# Fitting a minibinder to the helical face of an HPF/RaiA protein

The surface this binder covers is formed mainly by two helices, with a strand and nearby loops along one edge. It mixes exposed hydrophobic side chains with acidic and basic ones, and it belongs to an HPF/RaiA family ribosome-associated protein from Bacteroidota.

Target sequence: MNINIKSIHFKTDRGLEDFIDKKLQKVGKLHEGIMRGDVTLKLDNVDTPENKIAEIRLRIKGNDLLASKQSKTFEEATMLAIDALQKQLDKTKNKATSRKMKEIKNFDNTITPTDEE

The binder has 94 residues and meets the target through its second and third helices.

Starting binder sequence: SDEDEKKKVKRLLKEVKKLLKKLERYLKLYAKGKVSDDDATDVASDVARAMNDLEDRVDYVTPKEKKEAKKLRKRFSELISIYIKIWTAHQAAQ

Here is the predicted structure of the unmutated complex.
């Protein structure tokens, strides 16, 4: 998956960008068909410490998925946004494969799960 | 139904509490190199999922439950800050 990280009116650091890249690449490993992840990091203009926003757009064949979360840190916001996107991805996958879902579940239940594929 | 959603809120609050204790335990193991980054972040993702499921049900959350959820979210933020410190130290050790 190709990942682009943009910050609005502040400079990120390598540690934050490496964290986001690693966590999003794991999503791309778990969900085939994601072409690009666009991450926008921004600060809300509120006076509370929960002012870090991570907005993540996933480009998938035929659809873009979007999640935006706000937290005390960009890392937390990123983790929450990724989970929201995985929930959307699971809904899209389940709808597209609903006819074969039961047979796949039975096969997976009889074999020890591996790392996510 | 509204009653099913209210029951889910109660179940989710208990689940978040349990998962936060698990996350704290896994972060201690991660700091010692006893579990992988994936093992620790899988638990953190379980917490994030349960917290997002609670946010989706905000209309079914009582004021008392909202206070509890805020306390649990604060604890999650603290544990994520600890995770980031451990993760950063692991990157720097190489």
């Amino acid at each position: 998956m190709n990942i682009n990280i943009k910050s609005i009116h502040f400079k990120t650091d390598r540690g934050l960008e490496d964290f986001i890249d690693k966590k999003l690449q794991k999503v791309g490993k778990l969900h085939e068909g994601i072409m690009r992840g666009d991450v926008t990091l921004k600060l809300d203009n509120v006076d509370t410490p929960e002012n870090k926003i991570a907005e993540i757009r996933l480009r998938i064949k035929g659809n873009d998925l979007l999640a935006s979360k706000q937290s005390k840190t960009f890392e937390e916001a990123t983790m929450l946004a990724i989970d929201a996107l995985q929930k959307q991805l699971d809904k899209t996958k389940n709808k597209a494969t609903s006819r074969k879902m039961k047979e796949i579940k039975n096969f997976d239940n009889t074999i020890t799960p591996t790392d996510e594929e | 139904s509204d009653e099913d959603e209210k029951k889910k809120v109660k179940r989710l609050l208990k689940e978040v509490k349990k998962l936060l204790k698990k996350l704290e335990r896994y972060l201690k193991l991660y700091a010692k190199g006893k579990v992988s980054d994936d093992d620790a972040t899988d638990v953190a993702s379980d917490v994030a999922r349960a917290m997002n499921d609670l946010e989706d049900r905000v209309d079914y959350v009582t004021p008392k439950e909202k206070k509890e959820a805020k306390k649990l979210r604060k604890r999650f933020s603290e544990l994520i800050s600890i995770y980031i410190k451990i993760w950063t130290a692991h990157q720097a050790a190489q």

All structures and binding outcomes here come from computational prediction, not from measurement. Each mutant of the binder is made from the best design so far and compared with it.

## Helix 3 and the neighboring salt bridges

What does Arg49Leu/Asp53Asn/Trp87His do to the starting design? It ranks far lower. In helix 2, Arg49 and Asp53 originally form salt bridges with target Asp83 and Lys87, while Trp87 in helix 3 lies against target Asp18, Phe19 and Lys22. The mutant gives up both charges and shrinks the ring, but it cannot be placed reliably on the target, and no single substitution can be blamed.

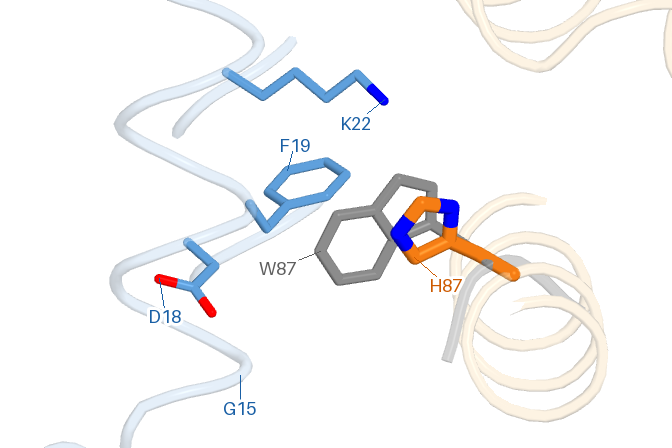
Trp87His is overlaid on the earlier pose near target Asp18, Phe19 and Lys22, with the old side chain gray, the new one orange and target residues blue. Here and below, any dashes link polar atoms that lie close in one sampled model; a bond that most other predictions lack is treated as absent in the text.

How does Asp42Glu/Ile80Tyr/Tyr83Leu fare? Predicted binding is much weaker, with no dependable model of the complex. Beforehand, binder Asp42 pairs with target Lys26, Ile80 rests on target Glu76 and Met79, and Tyr83 meets target Phe19 and Lys23. Crowding at position 80 or loss of the ring at 83 could each contribute.

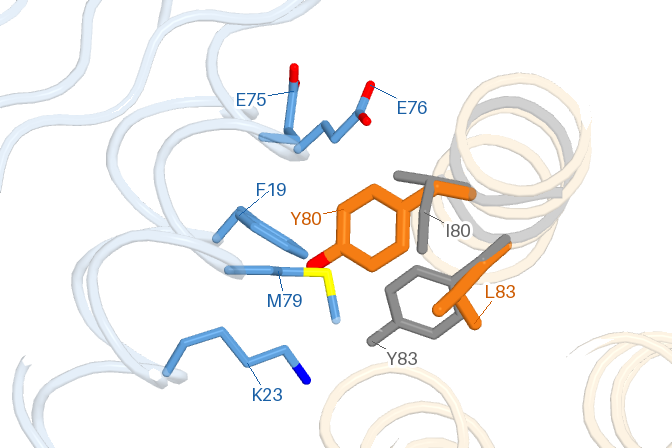
Ile80Tyr and Tyr83Leu are overlaid on the earlier pose near target Phe19, Lys23, Glu76 and Met79.

What about Tyr83Asp alone? This is a predicted loss. The tyrosine leans on target Phe19 and Lys23 and hydrogen-bonds to the lysine, whereas aspartate offers only a salt bridge to that lysine. Binder Trp87 also loses touch with target Phe19, suggesting that a charge pair cannot make up for uncovering this aromatic patch.

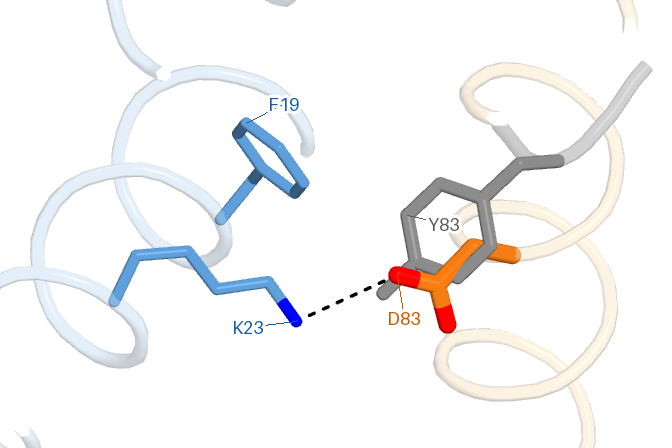
Tyr83Asp is shown with target Phe19 and Lys23.

Does the hydroxyl added by Phe76Tyr matter? It brings a large predicted gain and is carried forward. In helix 3, phenylalanine sits against target Glu76; tyrosine keeps that contact and also reaches target Leu80, although binder Ile84 slips off target Phe19. A better-seated ring is a plausible reason, but the contacts hardly explain the size of the gain.

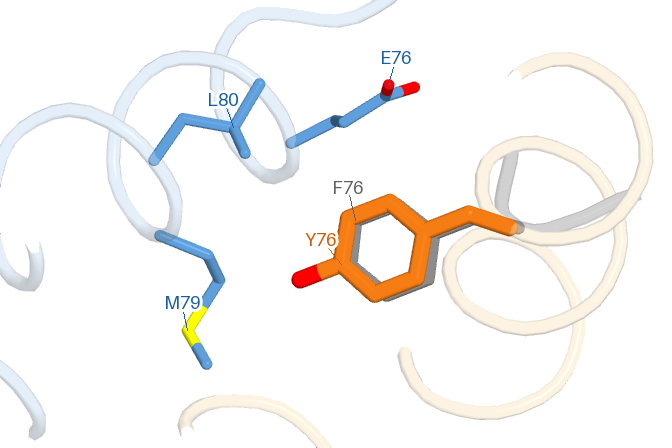
Phe76Tyr is shown with target Glu76, Met79 and Leu80.

## Along helix 2

With Tyr76 in place, how does Asp37Glu/Asp42Trp/Ala48Met compare? It ranks far lower, and its position on the target is uncertain. The original aspartates pair with target Lys23 and Lys26, and binder Ala48 fits against target Leu80 and Asp83. All three replacements are larger, so the helix may no longer sit as close.

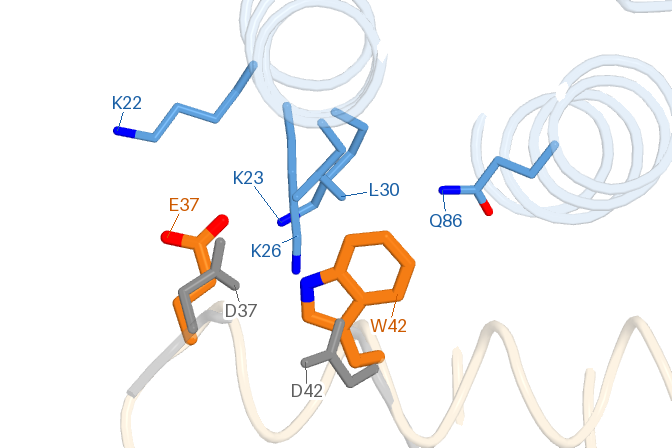
Asp42Trp and Asp37Glu are overlaid on the earlier pose near target Lys22, Lys23 and Lys26.

What happens with only Asp37Ser? Predicted affinity is much lower. The salt bridge to target Lys23 disappears, serine finds no lasting partner, and binder Thr41 loses its hydrogen bond to the same lysine. Helix 3 gains some packing on target Phe19 and Lys22, which apparently cannot replace this polar network.

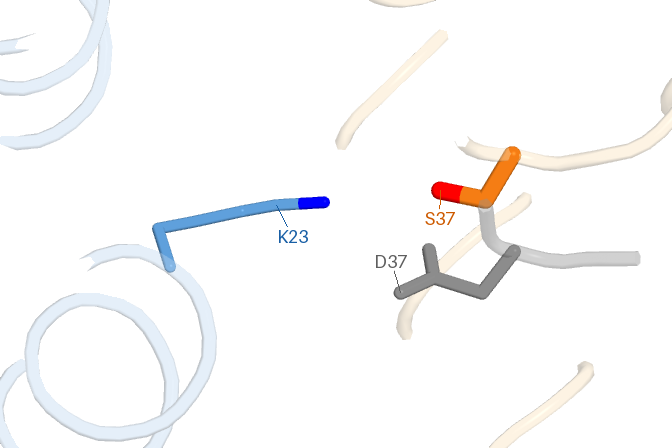
Asp37Ser is shown with target Lys23.

Is a substitution as small as Ala44Ser felt? It is predicted to be harmful. Either side chain only grazes target Met79, while binder Arg73 loses a hydrogen bond to the backbone of target Gln70. A hydroxyl may be unwelcome beside the nonpolar methionine, though the local contacts offer no clear explanation.

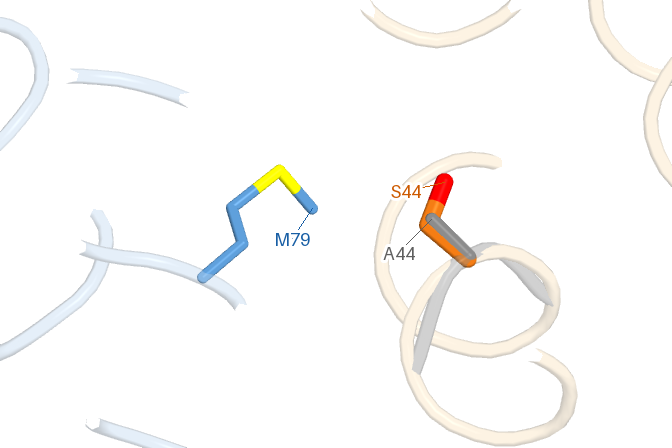
Ala44Ser is shown beside target Met79, with the old binder overlaid on the new pose.

And Met51Ile? Predicted binding is stronger, so Ile51 joins the best design so far. Methionine merely brushes target Leu80, whereas isoleucine settles against it. The branched, less flexible side chain probably presents a firmer hydrophobic surface, outweighing the contact lost between binder Ala48 and target Asp83.

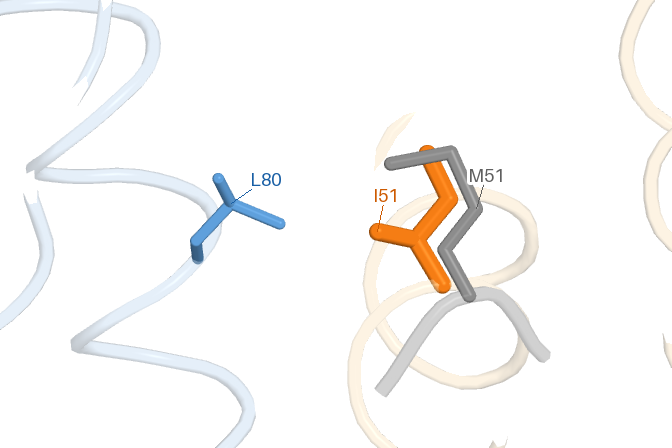
Met51Ile is shown with target Leu80.

## Around target Glu76 and Asp83

Where does Asp38Tyr/Ser77Thr/Ile80Gln rank? It falls far lower and yields no trustworthy arrangement of the two proteins. In the best design so far, Asp38 pairs with target Lys26, Ser77 hydrogen-bonds to target Glu76, and Ile80 lies against that same glutamate. Both binding helices change at once, so the causes cannot be separated.

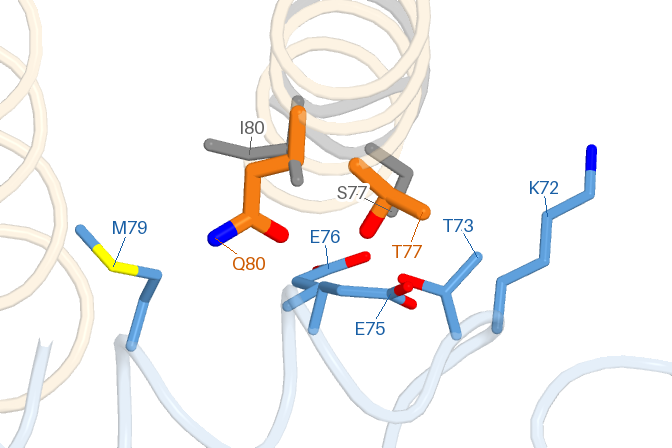
Ile80Gln and Ser77Thr are overlaid on the earlier pose near target Lys72, Glu75, Glu76 and Met79.

What does the longer side chain of Ser45Lys do in helix 2? Predicted affinity stays about the same, and the serine is retained. Serine skims target Met79 and Asp83, while lysine lies along the methionine and hydrogen-bonds to target Gln86. Extra contacts need not bring a gain, perhaps because holding a flexible side chain still has its own cost.

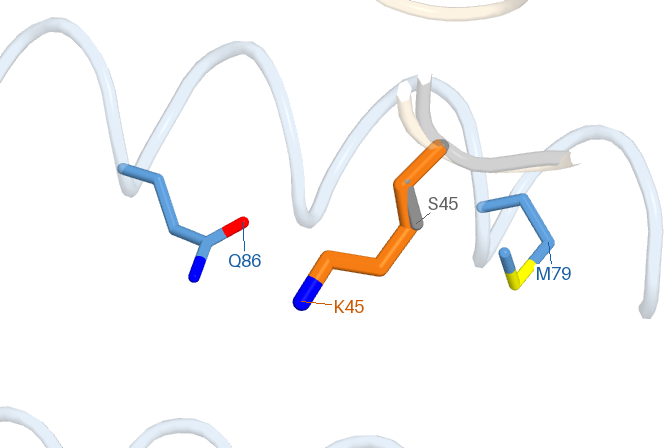
Ser45Lys is shown with target Met79 and Gln86, with the old binder overlaid on the new pose.

One turn along, what comes of Arg49Tyr? The result is a large predicted loss. Arginine rests on target Asp83 and forms a salt bridge with it; tyrosine instead touches target Lys87 and hydrogen-bonds to target Asp90. Binder Asn52 also loses its hydrogen bonds to target Lys69 and the Leu80 backbone, so the arginine may help keep its neighbors aligned.

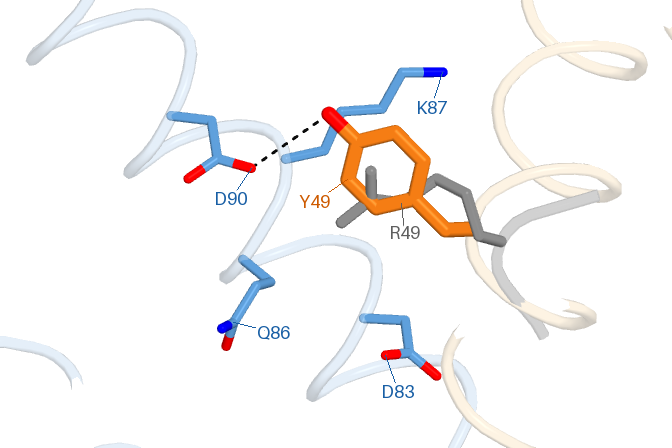
Arg49Tyr is shown with target Asp83, Gln86, Lys87 and Asp90.

How does helix 3 take Ser77Glu? Predicted binding is far weaker. Serine's hydrogen bond to target Glu76 gives way to a glutamate pressed against target Lys72 and Glu76. Repulsion between the two acids is the likely cost, despite added packing elsewhere.

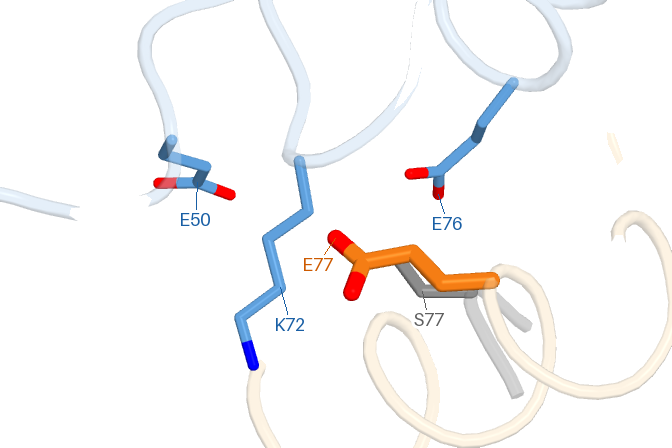
Ser77Glu is shown with target Glu50, Lys72 and Glu76.

## The length of helix 3

What is the effect of Glu24Asp/Ile80Met/Trp87Ile? It is predicted to be harmless, with no real gain, and is not kept. Position 24 in helix 1 has no stable target contact either way, and methionine at 80 preserves the contact with target Glu76. Isoleucine at 87 gives up target Asp18 but still covers Phe19, which suggests that tryptophan is replaceable, at least in this combination.

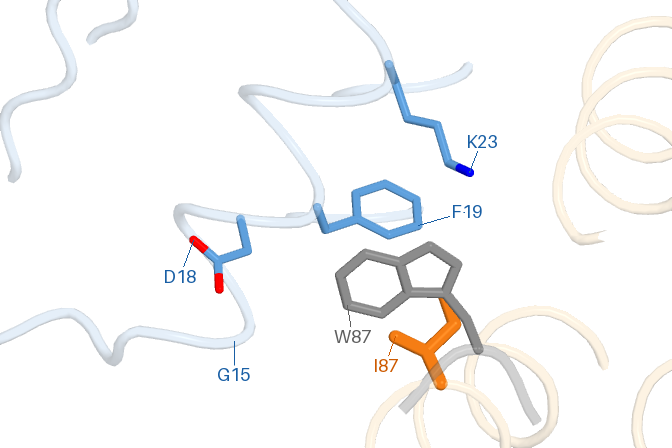
Trp87Ile is shown with target Gly15, Asp18, Phe19 and Lys23.

How about Arg73Lys/Ile80Val/Ile84Phe? This mutant ranks higher, and all three substitutions are carried forward. Lys73 keeps the salt bridge to target Glu76 and trades hydrogen bonds with target Gln70 and Ser71 for a salt bridge to target Glu50. Val80 touches target Glu75 as well as Glu76. Where Ile84 meets only target Glu75, Phe84 also spreads over target Gly15, Leu16 and Phe19. A ring spanning both target helices is an appealing explanation, but the credit belongs to the set.

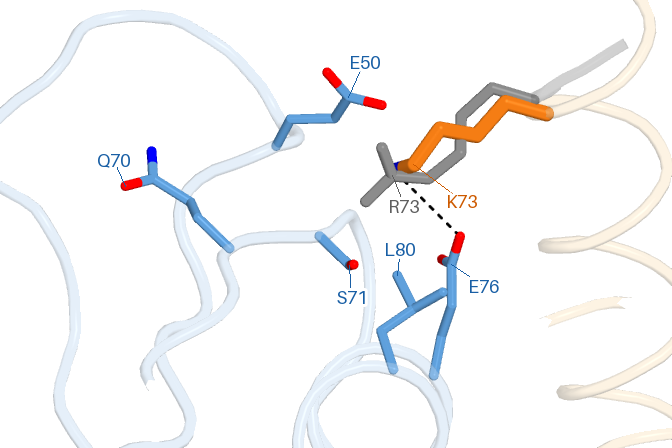
Arg73Lys is shown with target Glu50, Gln70, Ser71 and Glu76.

What if that lysine is then shortened by Lys73Thr? The ranking is essentially unchanged, and Lys73 stays. Threonine loses the salt bridges to target Glu50 and Glu76 and scarcely reaches the latter, while binder Glu55 picks up a salt bridge to target Lys69. Either the new pair compensates or the lysine's pairs contribute little.

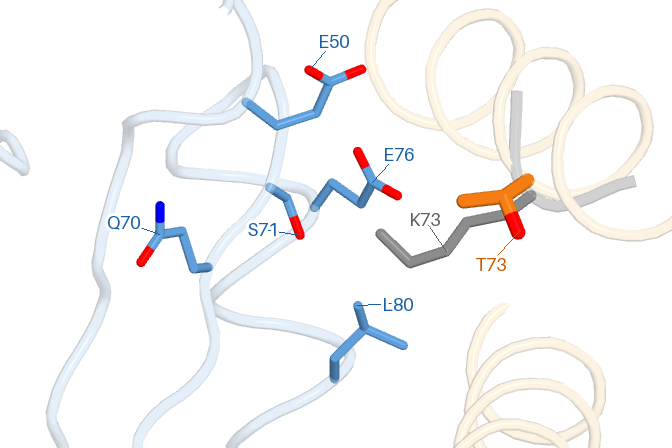
Lys73Thr is shown with target Glu50, Gln70, Ser71 and Glu76.

## Facing the target's lysines

Does a negative charge suit helix 2 in Asn52Asp? Predicted affinity is lower. Asparagine hydrogen-bonds to target Lys69, Asp83 and the backbone of Leu80. Aspartate forms salt bridges with target Lys69 and Lys87 but sits near the like-charged target Asp83, and binder Ala48 and Ile51 lose their hold on target Leu80. This mixed-charge spot seems to prefer an amide, which both donates and accepts hydrogen bonds.

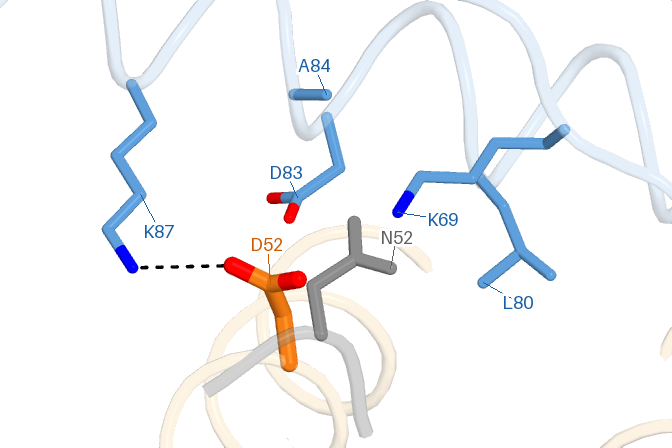
Asn52Asp is shown with target Lys69, Leu80, Asp83 and Lys87.

And removing a charge with Asp42Leu? Predicted binding hardly changes, and the aspartate is retained. Its salt bridge to target Lys26 goes, as does a backbone hydrogen bond from binder Asp38 to that lysine, and leucine makes no lasting contact. The side chain of Asp38 also pairs with this lysine, which may make Asp42 dispensable.

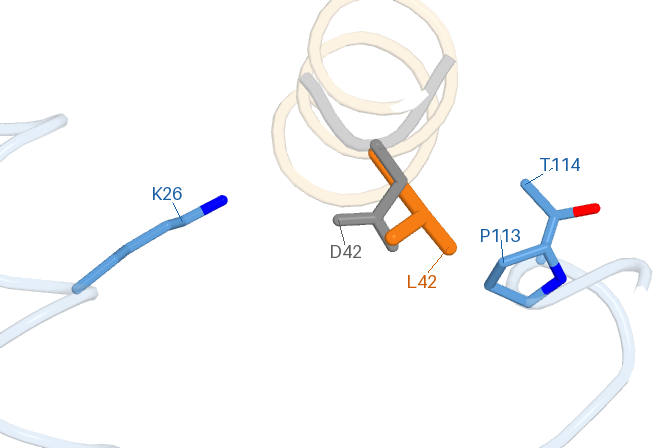
Asp42Leu is shown with target Lys26, Pro113 and Thr114.

What follows from Asp56Ala/Val80Arg/Trp87Val? It is predicted to be very harmful, and no reliable complex emerges. Before the change, Asp56 pairs with target Lys87, Val80 sits on target Glu75 and Glu76, and Trp87 covers target Asp18, Phe19 and Lys22. Arginine may be too large for position 80 despite the nearby acids, but the missing charge at 56 or the smaller side chain at 87 could matter as much.

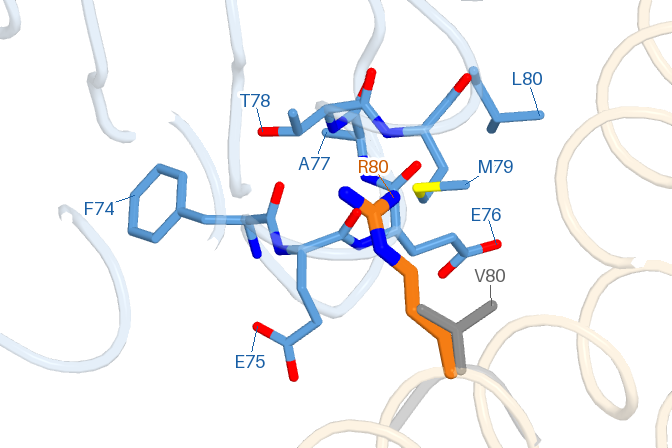
Val80Arg is overlaid on the earlier pose near target Glu75, Glu76 and Met79.

## The whole interface

The best design overall carries Met51Ile/Arg73Lys/Phe76Tyr/Ile80Val/Ile84Phe. It ranks far higher than the start, and its interface is predicted with confidence.

Final binder sequence: SDEDEKKKVKRLLKEVKKLLKKLERYLKLYAKGKVSDDDATDVASDVARAINDLEDRVDYVTPKEKKEAKKLKKRYSELVSIYFKIWTAHQAAQ

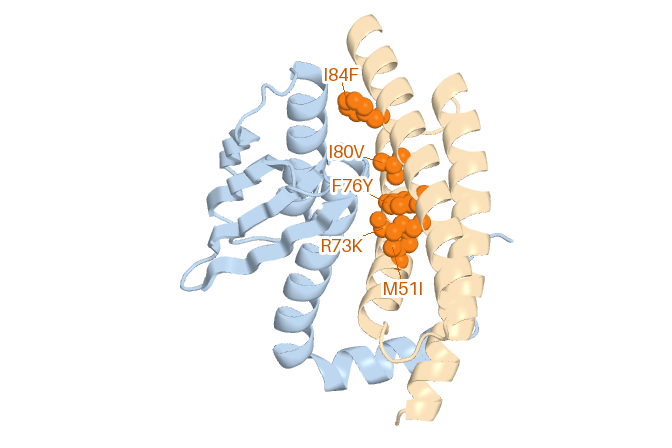
The final complex has the target in pale blue and the binder in pale orange, with side chains that differ from the start as orange spheres.

The predictions favor a binder that covers two hydrophobic spots. At target Leu80, they prefer tyrosine at binder position 76 and isoleucine at 51, each supported by a single substitution. At target Phe19, they favor the ring of Tyr83 and a sizeable hydrophobic side chain at 87, joined by Phe84, whose support comes only from a combination.

Among polar contacts, they favor an acid at binder position 37 for target Lys23, arginine at 49 for target Asp83, a neutral amide at 52, and a small hydrogen-bonding side chain at 77. Positions 42, 45 and 73 look more forgiving. The predictions weigh against acids at 52 and 77, beside the target's own acids, and against serine at 44 or aspartate at 83. Tyrosine, glutamine and arginine at 80 appear only in combinations that rank far lower, so a modest nonpolar side chain is the better-supported choice there.